# Reshaping a nanobody against a restriction endonuclease S subunit

The target, from Alistipes restriction endonuclease subunit S: MRLSSICALIDGEKKEGQQLCLDAKFLRGKSTGEYQQRGKFVHKGDNIILVDGENSGEVFTVPCDGYMGSTFKQLWVSSAMHLPYVLNFILFYKELLRKSKRGAAIPHLNKEIFYSLIIGMPPYREQQRISARIDELSQLFK

The starting nanobody: QVQLVETGGGLVQPGGSLRLSCTASGFTLRDHPMTWYRQAPGKQRELVAVISAENRYPNYTDSVRGRFTISRDNTKNMVYLQMNSLKPEDTAVYYCNVDESSSWGQGTQVTVSS

Computed backbone of the complex, before any changes:
Amino acid sequence: MRLSSICALIDGEKKEGQQLCLDAKFLRGKSTGEYQQRGKFVHKGDNIILVDGENSGEVFTVPCDGYMGSTFKQLWVSSAMHLPYVLNFILFYKELLRKSKRGAAIPHLNKEIFYSLIIGMPPYREQQRISARIDELSQLFK
Amino acid sequence: QVQLVETGGGLVQPGGSLRLSCTASGFTLRDHPMTWYRQAPGKQRELVAVISAENRYPNYTDSVRGRFTISRDNTKNMVYLQMNSLKPEDTAVYYCNVDESSSWGQGTQVTVSS
């Protein structure tokens, strides 16, 4: 099944007014954040994905309302899918790209390529089991 | 190049229904997720619904889930929003969008009042 069949990359709402900037440094806990007077607004609990830079493909769950950074798109996933299963697939794709390159290539998330990726669609309960097993394995590796 | 035209808005009473249509030209809908947004006077444009490519899976904001249905007809290059059990807070201009791009139509006004 093509990834475009179960998700979408969308913009946040264009908004004016002072809001916290949810850039990658803030989302990783490496800054206290800065305020901006306008931007693309997202709500707490939304998922956003980096589409530019060396960490393209990284997904964050928005911790508070604010403006997403310019290198992000909002990631909307069908409720038919178990969200952690989809996020693990995206992470695996991102890591495959990083391992296939010799240097620190700066990957960019090409939307047409991203949408064309093939994801398996087992029953929802199997998606839950698969993602739980991936999480267990991830904790065993440092 | 890409054009989106929204139709089907109007004035309805609370509890009523409307069906919005979005006609797309300059590209083929089948291969793209499509969205509906709305903007009430003095408020921000908000996401309402999205449908994945190939008429597969819809998703909705919580405020419209169970009342609104997004669908597409790829042979007509159209996207629809069926709105049931309309409430006054659904009053807005409704827009469709294909690529989170700056290609917006003029929208269609939906007014829900007694």
């Amino acid at each position: 099944m093509r990834l475009s069949s179960i998700c979408a990359l969308i913009d946040g709402e264009k908004k004016e007014g002072q809001q916290l900037c949810l850039d990658a440094k803030f989302l990783r806990g490496k800054s206290t954040g800065e305020y901006q007077q306008r931007g693309k607004f997202v709500h707490k609990g939304d998922n956003i994905i980096l589409v530019d830079g060396e960490n393209s493909g990284e997904v964050f769950t928005v911790p508070c309302d604010g403006y997403m950074g310019s290198t992000f798109k909002q990631l909307w996933v069908s409720s038919a899918m178990h969200l952690p299963y989809v996020l693990n697939f995206i992470l695996f794709y991102k890591e495959l790209l990083r391992k296939s390159k010799r240097g620190a290539a700066i990957p960019h998330l090409n939307k047409e390529i991203f949408y064309s990726l093939i994801i398996g669609m087992p029953p929802y309960r199997e998606q839950q089991r698969i993602s739980a097993r991936i999480d267990e394995l991830s904790q065993l590796f440092k | 190049q890409v054009q989106l035209v929204e139709t089907g808005g109007g004035l309805v009473q609370p509890g009523g229904s409307l069906r919005l249509s979005c006609t797309a030209s300059g590209f083929t809908l089948r291969d793209h997720p499509m969205t509906w947004y709305r903007q009430a006077p003095g408020k921000q444009r908000e996401l309402v619904a999205v449908i994945s490519a190939e008429n597969r899976y819809p998703n909705y904001t919580d405020s419209v889930r169970g009342r609104f249905t997004i669908s597409r007809d790829n042979t007509k290059n159209m996207v629809y929003l069926q709105m049931n059990s309309l409430k006054p807070e659904d009053t807005a201009v409704y827009y469709c969008n294909v690529d989170e791009s700056s290609s917006w139509g003029q929208g269609t006004q939906v007014t829900v009042s007694s």

The site combines the target's helical S4–I6, K111, E112 and Y115 with strand residues C7–I10, K73 and W76, plus nearby loops. The nanobody's CDR2 starts out around target S5 and W76, CDR1 against A8 and Y115, and CDR3 beside K111. Numbering is sequential along each chain, not an antibody scheme.

All structures and outcomes here are computed predictions, untested by experiment. Each design changes the best nanobody so far, called the reference, and is compared with it.

## 1. S52->T

In CDR2, S52 touches target S5 and hydrogen-bonds to its backbone. True or false: threonine would boost affinity?

Prediction: True, affinity rises sharply, and this becomes the reference. T52 keeps the bond and also reaches target I6, C7 and W76, probably because its extra methyl fills spare room. CDR1 gains contacts with target S4, while some framework contacts disappear.

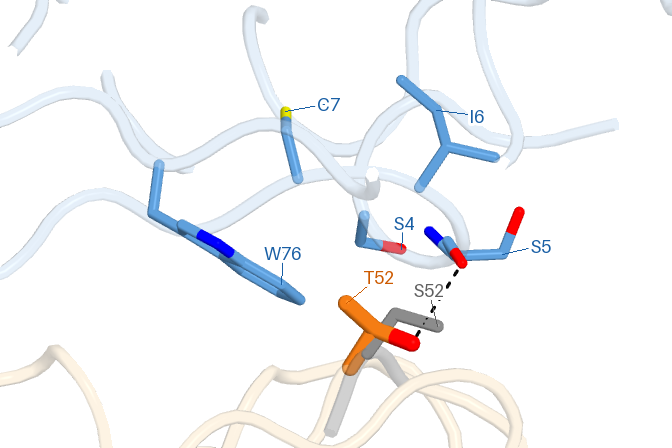
S52->T beside target S5, I6, C7 and W76, with the old side chain gray, the new orange and the target blue. Dashes in these pictures mark polar contacts in a single prediction; the description keeps to bonds found in a majority of the models.

## 2. D31->N/R56->I/D99->A

CDR1's D31 makes a backbone hydrogen bond to target S4, CDR2's R56 touches M1, and CDR3's D99 meets L9, K111 and Y115. Quick check: gain, loss or wash?

Prediction: Loss. N31 only grazes the target and I56 makes no lasting contact, though A99 bonds backbone to backbone with target D11. Thinner packing may be responsible, but no single change can be blamed.

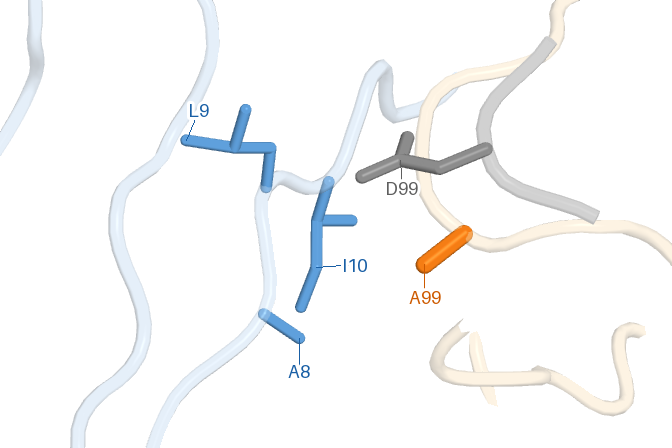
D99->A near target A8, L9 and I10, with the old binder overlaid on the new pose.

## 3. P33->G

CDR1's P33 rests against target S4, A8 and Y115. Claim: the glycine variant and the reference bind about equally. True or false?

Prediction: False; the variant binds far worse and cannot be placed reliably. Glycine likely sacrifices both the ring's packing surface and its rigidity.

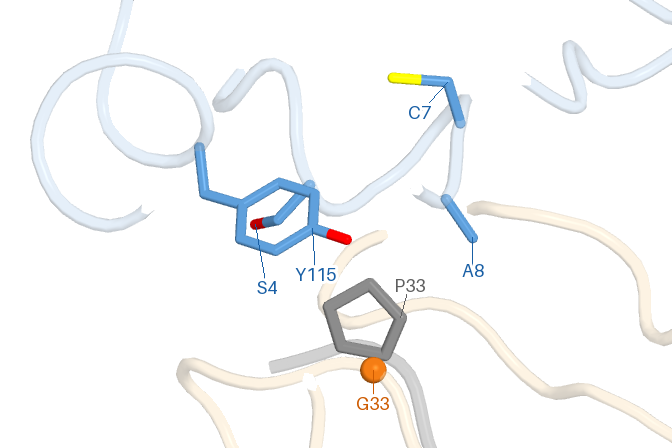
P33->G overlaid on the earlier pose, near target S4, A8 and Y115.

## 4. Y57->Q

CDR2's Y57 lies against target I6, S78 and A80. Does glutamine strengthen the nanobody's hold?

Prediction: No, binding gets much weaker, and the arrangement becomes uncertain. A flexible, polar side chain is probably a poor substitute for a broad ring on this partly hydrophobic patch.

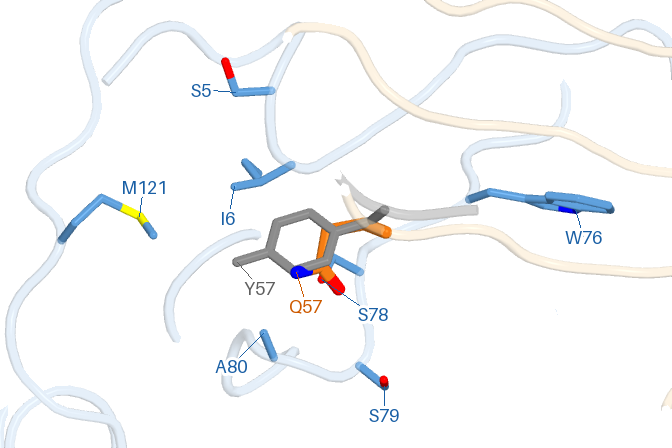
Y57->Q near target I6, S78 and A80.

## 5. A53->N/R56->F/Y57->W

Within CDR2, A53 bonds backbone to backbone with target S4, R56 touches target M1, and Y57 covers target I6, S78 and A80. True or false: these replacements would raise affinity?

Prediction: False; affinity falls steeply. No dependable complex emerges. Added bulk at 53 and 57 may crowd the interface, but the effects cannot be separated here.

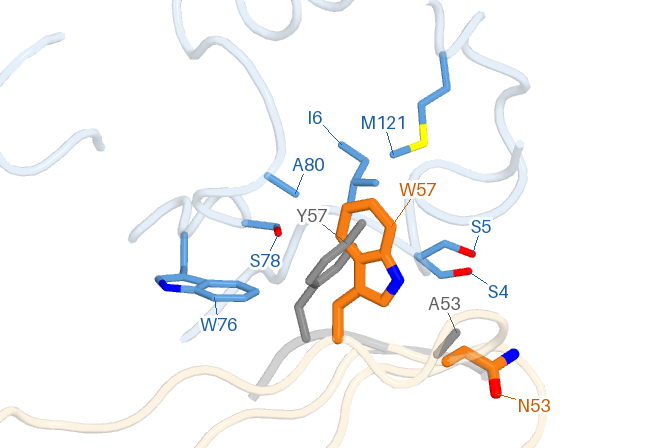
Y57->W and A53->N near target S4, I6, S78 and A80.

## 6. A53->N

Now only A53, nestled against target S4, changes. Gain, loss or wash?

Prediction: A large loss, with no settled binding position. Asparagine may be too big to let the two backbones meet. This change could suffice to explain design 5, although it does not clear the other two.

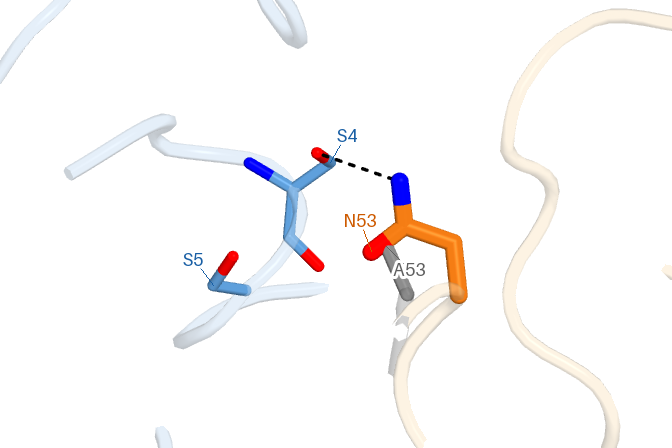
A53->N beside target S4 and S5.

## 7. S101->F

CDR3's S101 has no consistent contact with the target. Claim: phenylalanine leaves binding about equal. True or false?

Prediction: False; the variant binds better and becomes the reference. F101 has no stable partner either. Framework Y37 regains its hydrogen bond to target D11's backbone, while other contacts are lost, so the contacts do not clearly explain the gain.

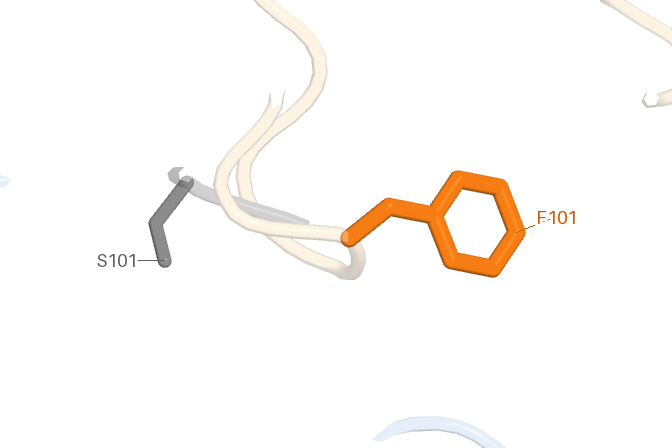
S101->F, with the old binder overlaid on the new pose and no target residue close enough to draw.

## 8. E100->G

CDR3's E100 leans on target K111 and Y115, close to the like-charged E112. Does glycine tighten binding?

Prediction: No, binding weakens greatly. G100 only skims target L9, D11 and K73, and binder D99 loses a salt bridge to K73. In this version of the loop, lost contacts and added flexibility may outweigh any relief from repulsion.

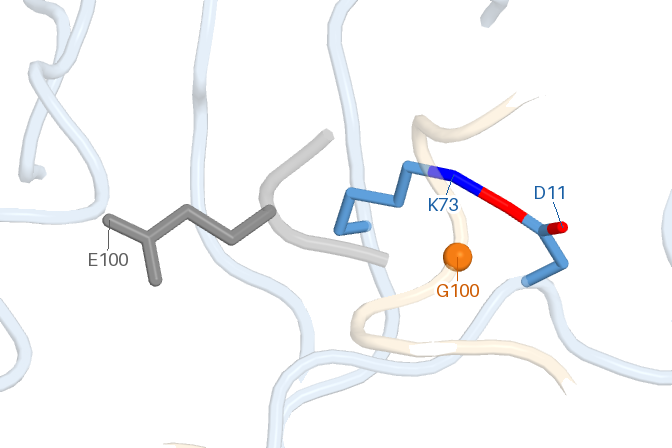
E100->G near target D11 and K73, with the old binder overlaid on the new pose.

## 9. D99->A

Binder D99 now touches target L9 and forms salt bridges with K73 and K111, though acidic D11 is close. True or false: alanine would improve affinity?

Prediction: False; affinity goes down. A99 only brushes target K111, apparently giving up the charge pairing for little in return.

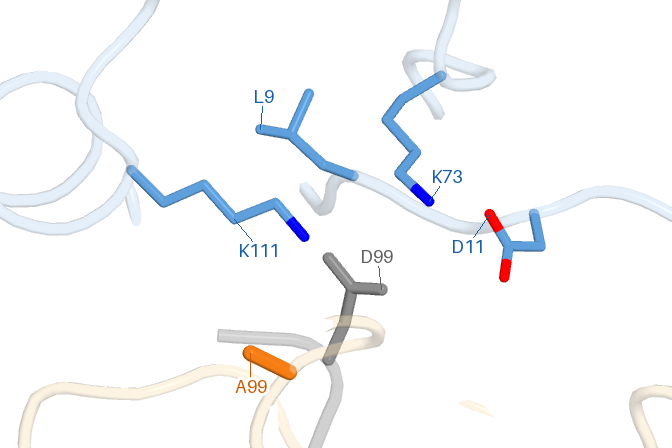
D99->A among target L9, D11, K73 and K111.

## 10. P33->K

Binder P33 still sits against target S4, A8 and Y115. Quick check on lysine: gain, loss or wash?

Prediction: A heavy loss, without a trustworthy placement. Since both glycine and a long, charged side chain fare badly, proline's compact, rigid shape seems to matter.

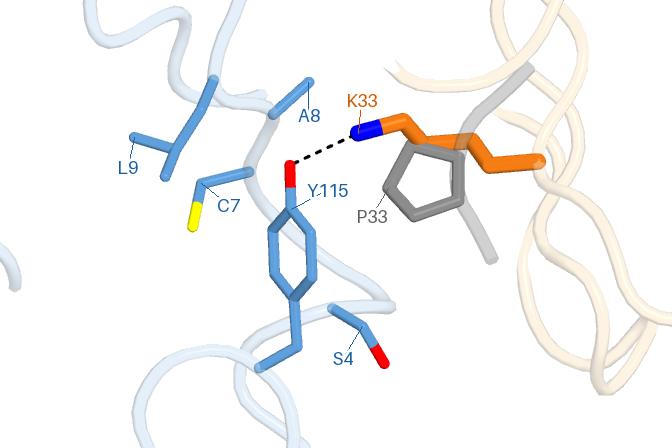
P33->K near target S4, A8 and Y115.

## 11. D31->N/H32->F/D99->A

Binder D31 forms a salt bridge with target R2, its CDR1 neighbour H32 has no regular partner, and D99 pairs with target K73 and K111. Claim: this variant matches the reference. True or false?

Prediction: False; it binds far worse. All three new residues make only glancing contact, F32 with target Y115. Losing salt bridges from two loops at once is a plausible cause.

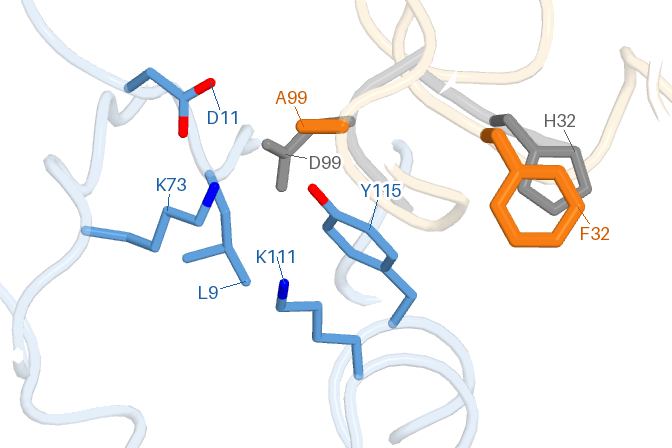
D99->A and H32->F near target K73, K111 and Y115.

## 12. P33->E/Y57->W/E100->I

Each CDR changes: P33 contacts target S4, A8 and Y115; Y57 contacts S5, I6, S78 and A80; E100 contacts K111 and Y115. Does the combination strengthen the hold?

Prediction: No, binding is much weaker, and the geometry is unresolved. Losing the proline is a reasonable suspect, though either other change could contribute.

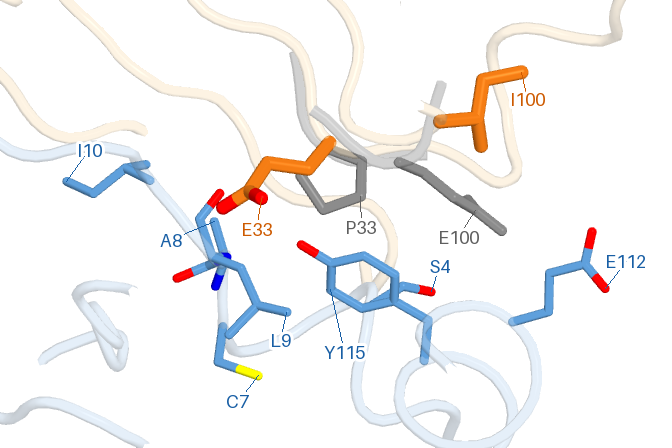
P33->E and E100->I overlaid on the earlier pose, near target A8, E112 and Y115.

## 13. A53->P

Binder A53 retains its backbone hydrogen bond with target S4. True or false: proline would boost affinity?

Prediction: False; affinity drops sharply, and no clear binding mode appears. Proline lacks an amide hydrogen and restricts the backbone, either of which could disrupt that pairing.

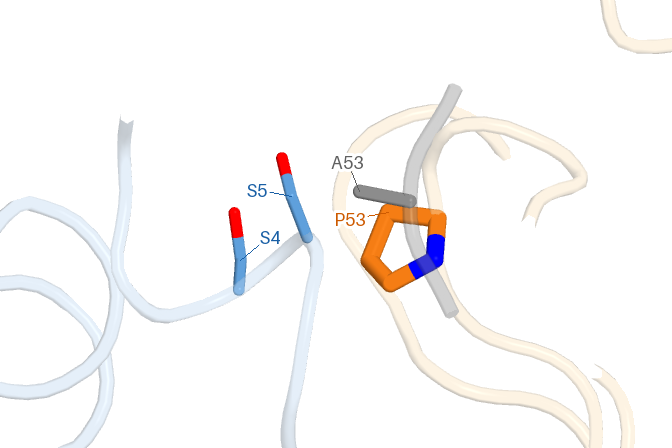
A53->P beside target S4 and S5.

## 14. H32->F/D99->A/E100->G

Binder H32 lacks a steady partner, D99 pairs with target K73 and K111, and E100 rests on target K111 and Y115. Gain, loss or wash?

Prediction: Gain, and this becomes the reference. F32 settles against target E112 and Y115, A99's backbone hydrogen-bonds to Y115, and G100 pairs with target L9's backbone. Binder F101 now reaches target K111, and framework L47 meets I10.

D99->A and E100->G each lowered predicted affinity alone. Together, the small residues may let CDR3 approach the target strand while F32 supports it against the helix, but the credit belongs to the combination.

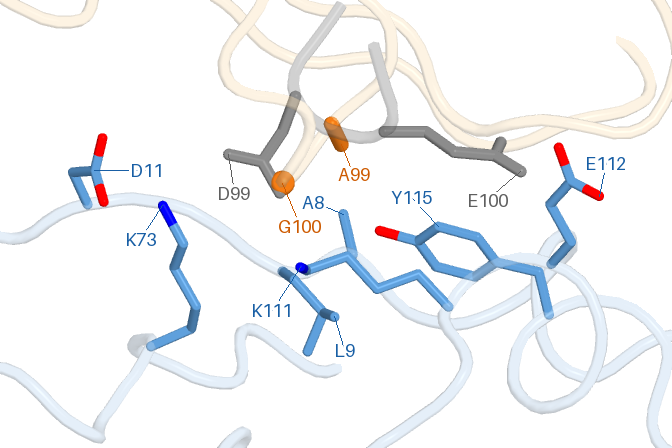
D99->A and E100->G near target L9, K111 and Y115.

## 15. E54->K

CDR2's E54 only brushes target S5. Claim: reversing its charge leaves binding about equal. True or false?

Prediction: False; the variant binds worse. K54 makes the same faint contact, so local contacts offer no explanation. Longer-range electrostatics might be involved.

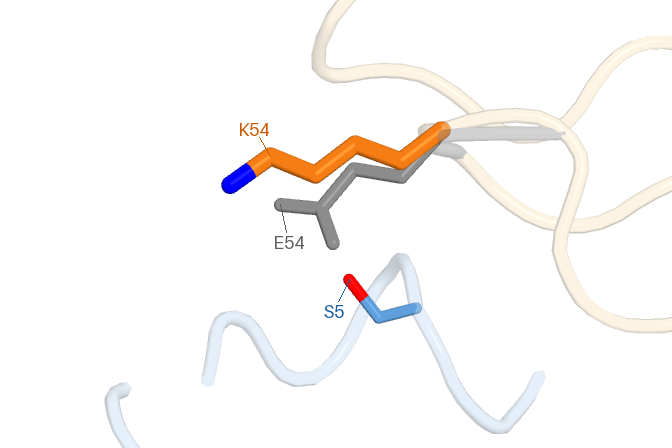
E54->K beside target S5.

## 16. G100->D

Binder G100 shares a backbone hydrogen bond with target L9. Does aspartate strengthen binding?

Prediction: No, binding gets far weaker. D100 gains salt bridges to target K73 and K111, but the L9 bond disappears, along with A99's bond to target Y115 and L47's contact with I10. Close backbone fit seems more valuable here than charge pairing.

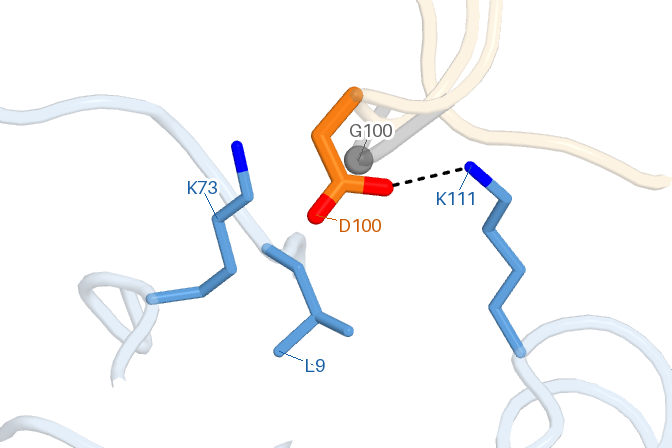
G100->D near target L9, K73 and K111.

## 17. A53->E

Binder A53 remains tucked against target S4, their backbones bonded. True or false: glutamate would raise affinity?

Prediction: False; affinity plunges, leaving no reliable pose. With asparagine and proline also disfavoured, this position probably needs a small side chain on an ordinary backbone.

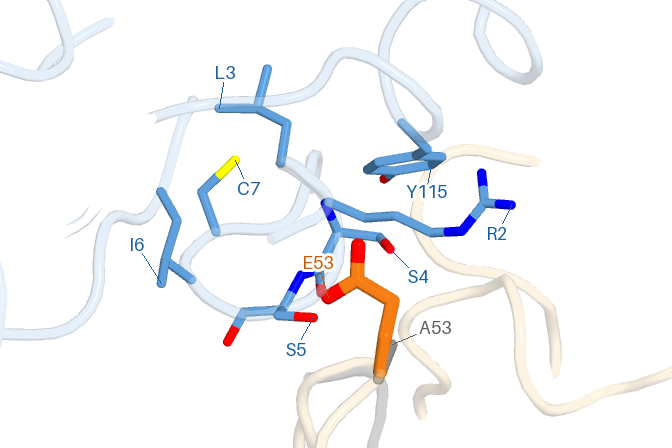
A53->E overlaid on the earlier pose, near target R2, S4 and S5.

## What this target wants

The best is design 14, which carries H32->F/S52->T/D99->A/E100->G/S101->F and is predicted to bind far better than the start.

Its sequence: QVQLVETGGGLVQPGGSLRLSCTASGFTLRDFPMTWYRQAPGKQRELVAVITAENRYPNYTDSVRGRFTISRDNTKNMVYLQMNSLKPEDTAVYYCNVAGFSSWGQGTQVTVSS

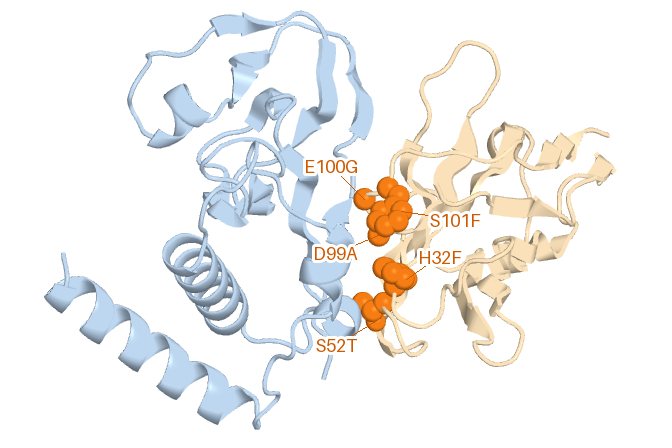
The final complex, with the target pale blue, the binder pale orange and side chains that differ from the start as orange spheres.

The predictions favor a snug core around target S4–A8 and W76: a rigid proline at binder position 33, a branched threonine at 52, a small alanine at 53 and tyrosine's ring at 57. In CDR3, they favor small A99 and G100 making backbone bonds to target Y115 and L9, as a package with aromatic F32. Phenylalanine is also preferred to serine at 101.

They argue against replacing P33 or Y57, enlarging or constraining A53, putting lysine at 54, or shrinking 99 or 100 alone. Once CDR3 lies against the target strand, they favor preserving that fit over reaching for the nearby lysines with aspartate at 100.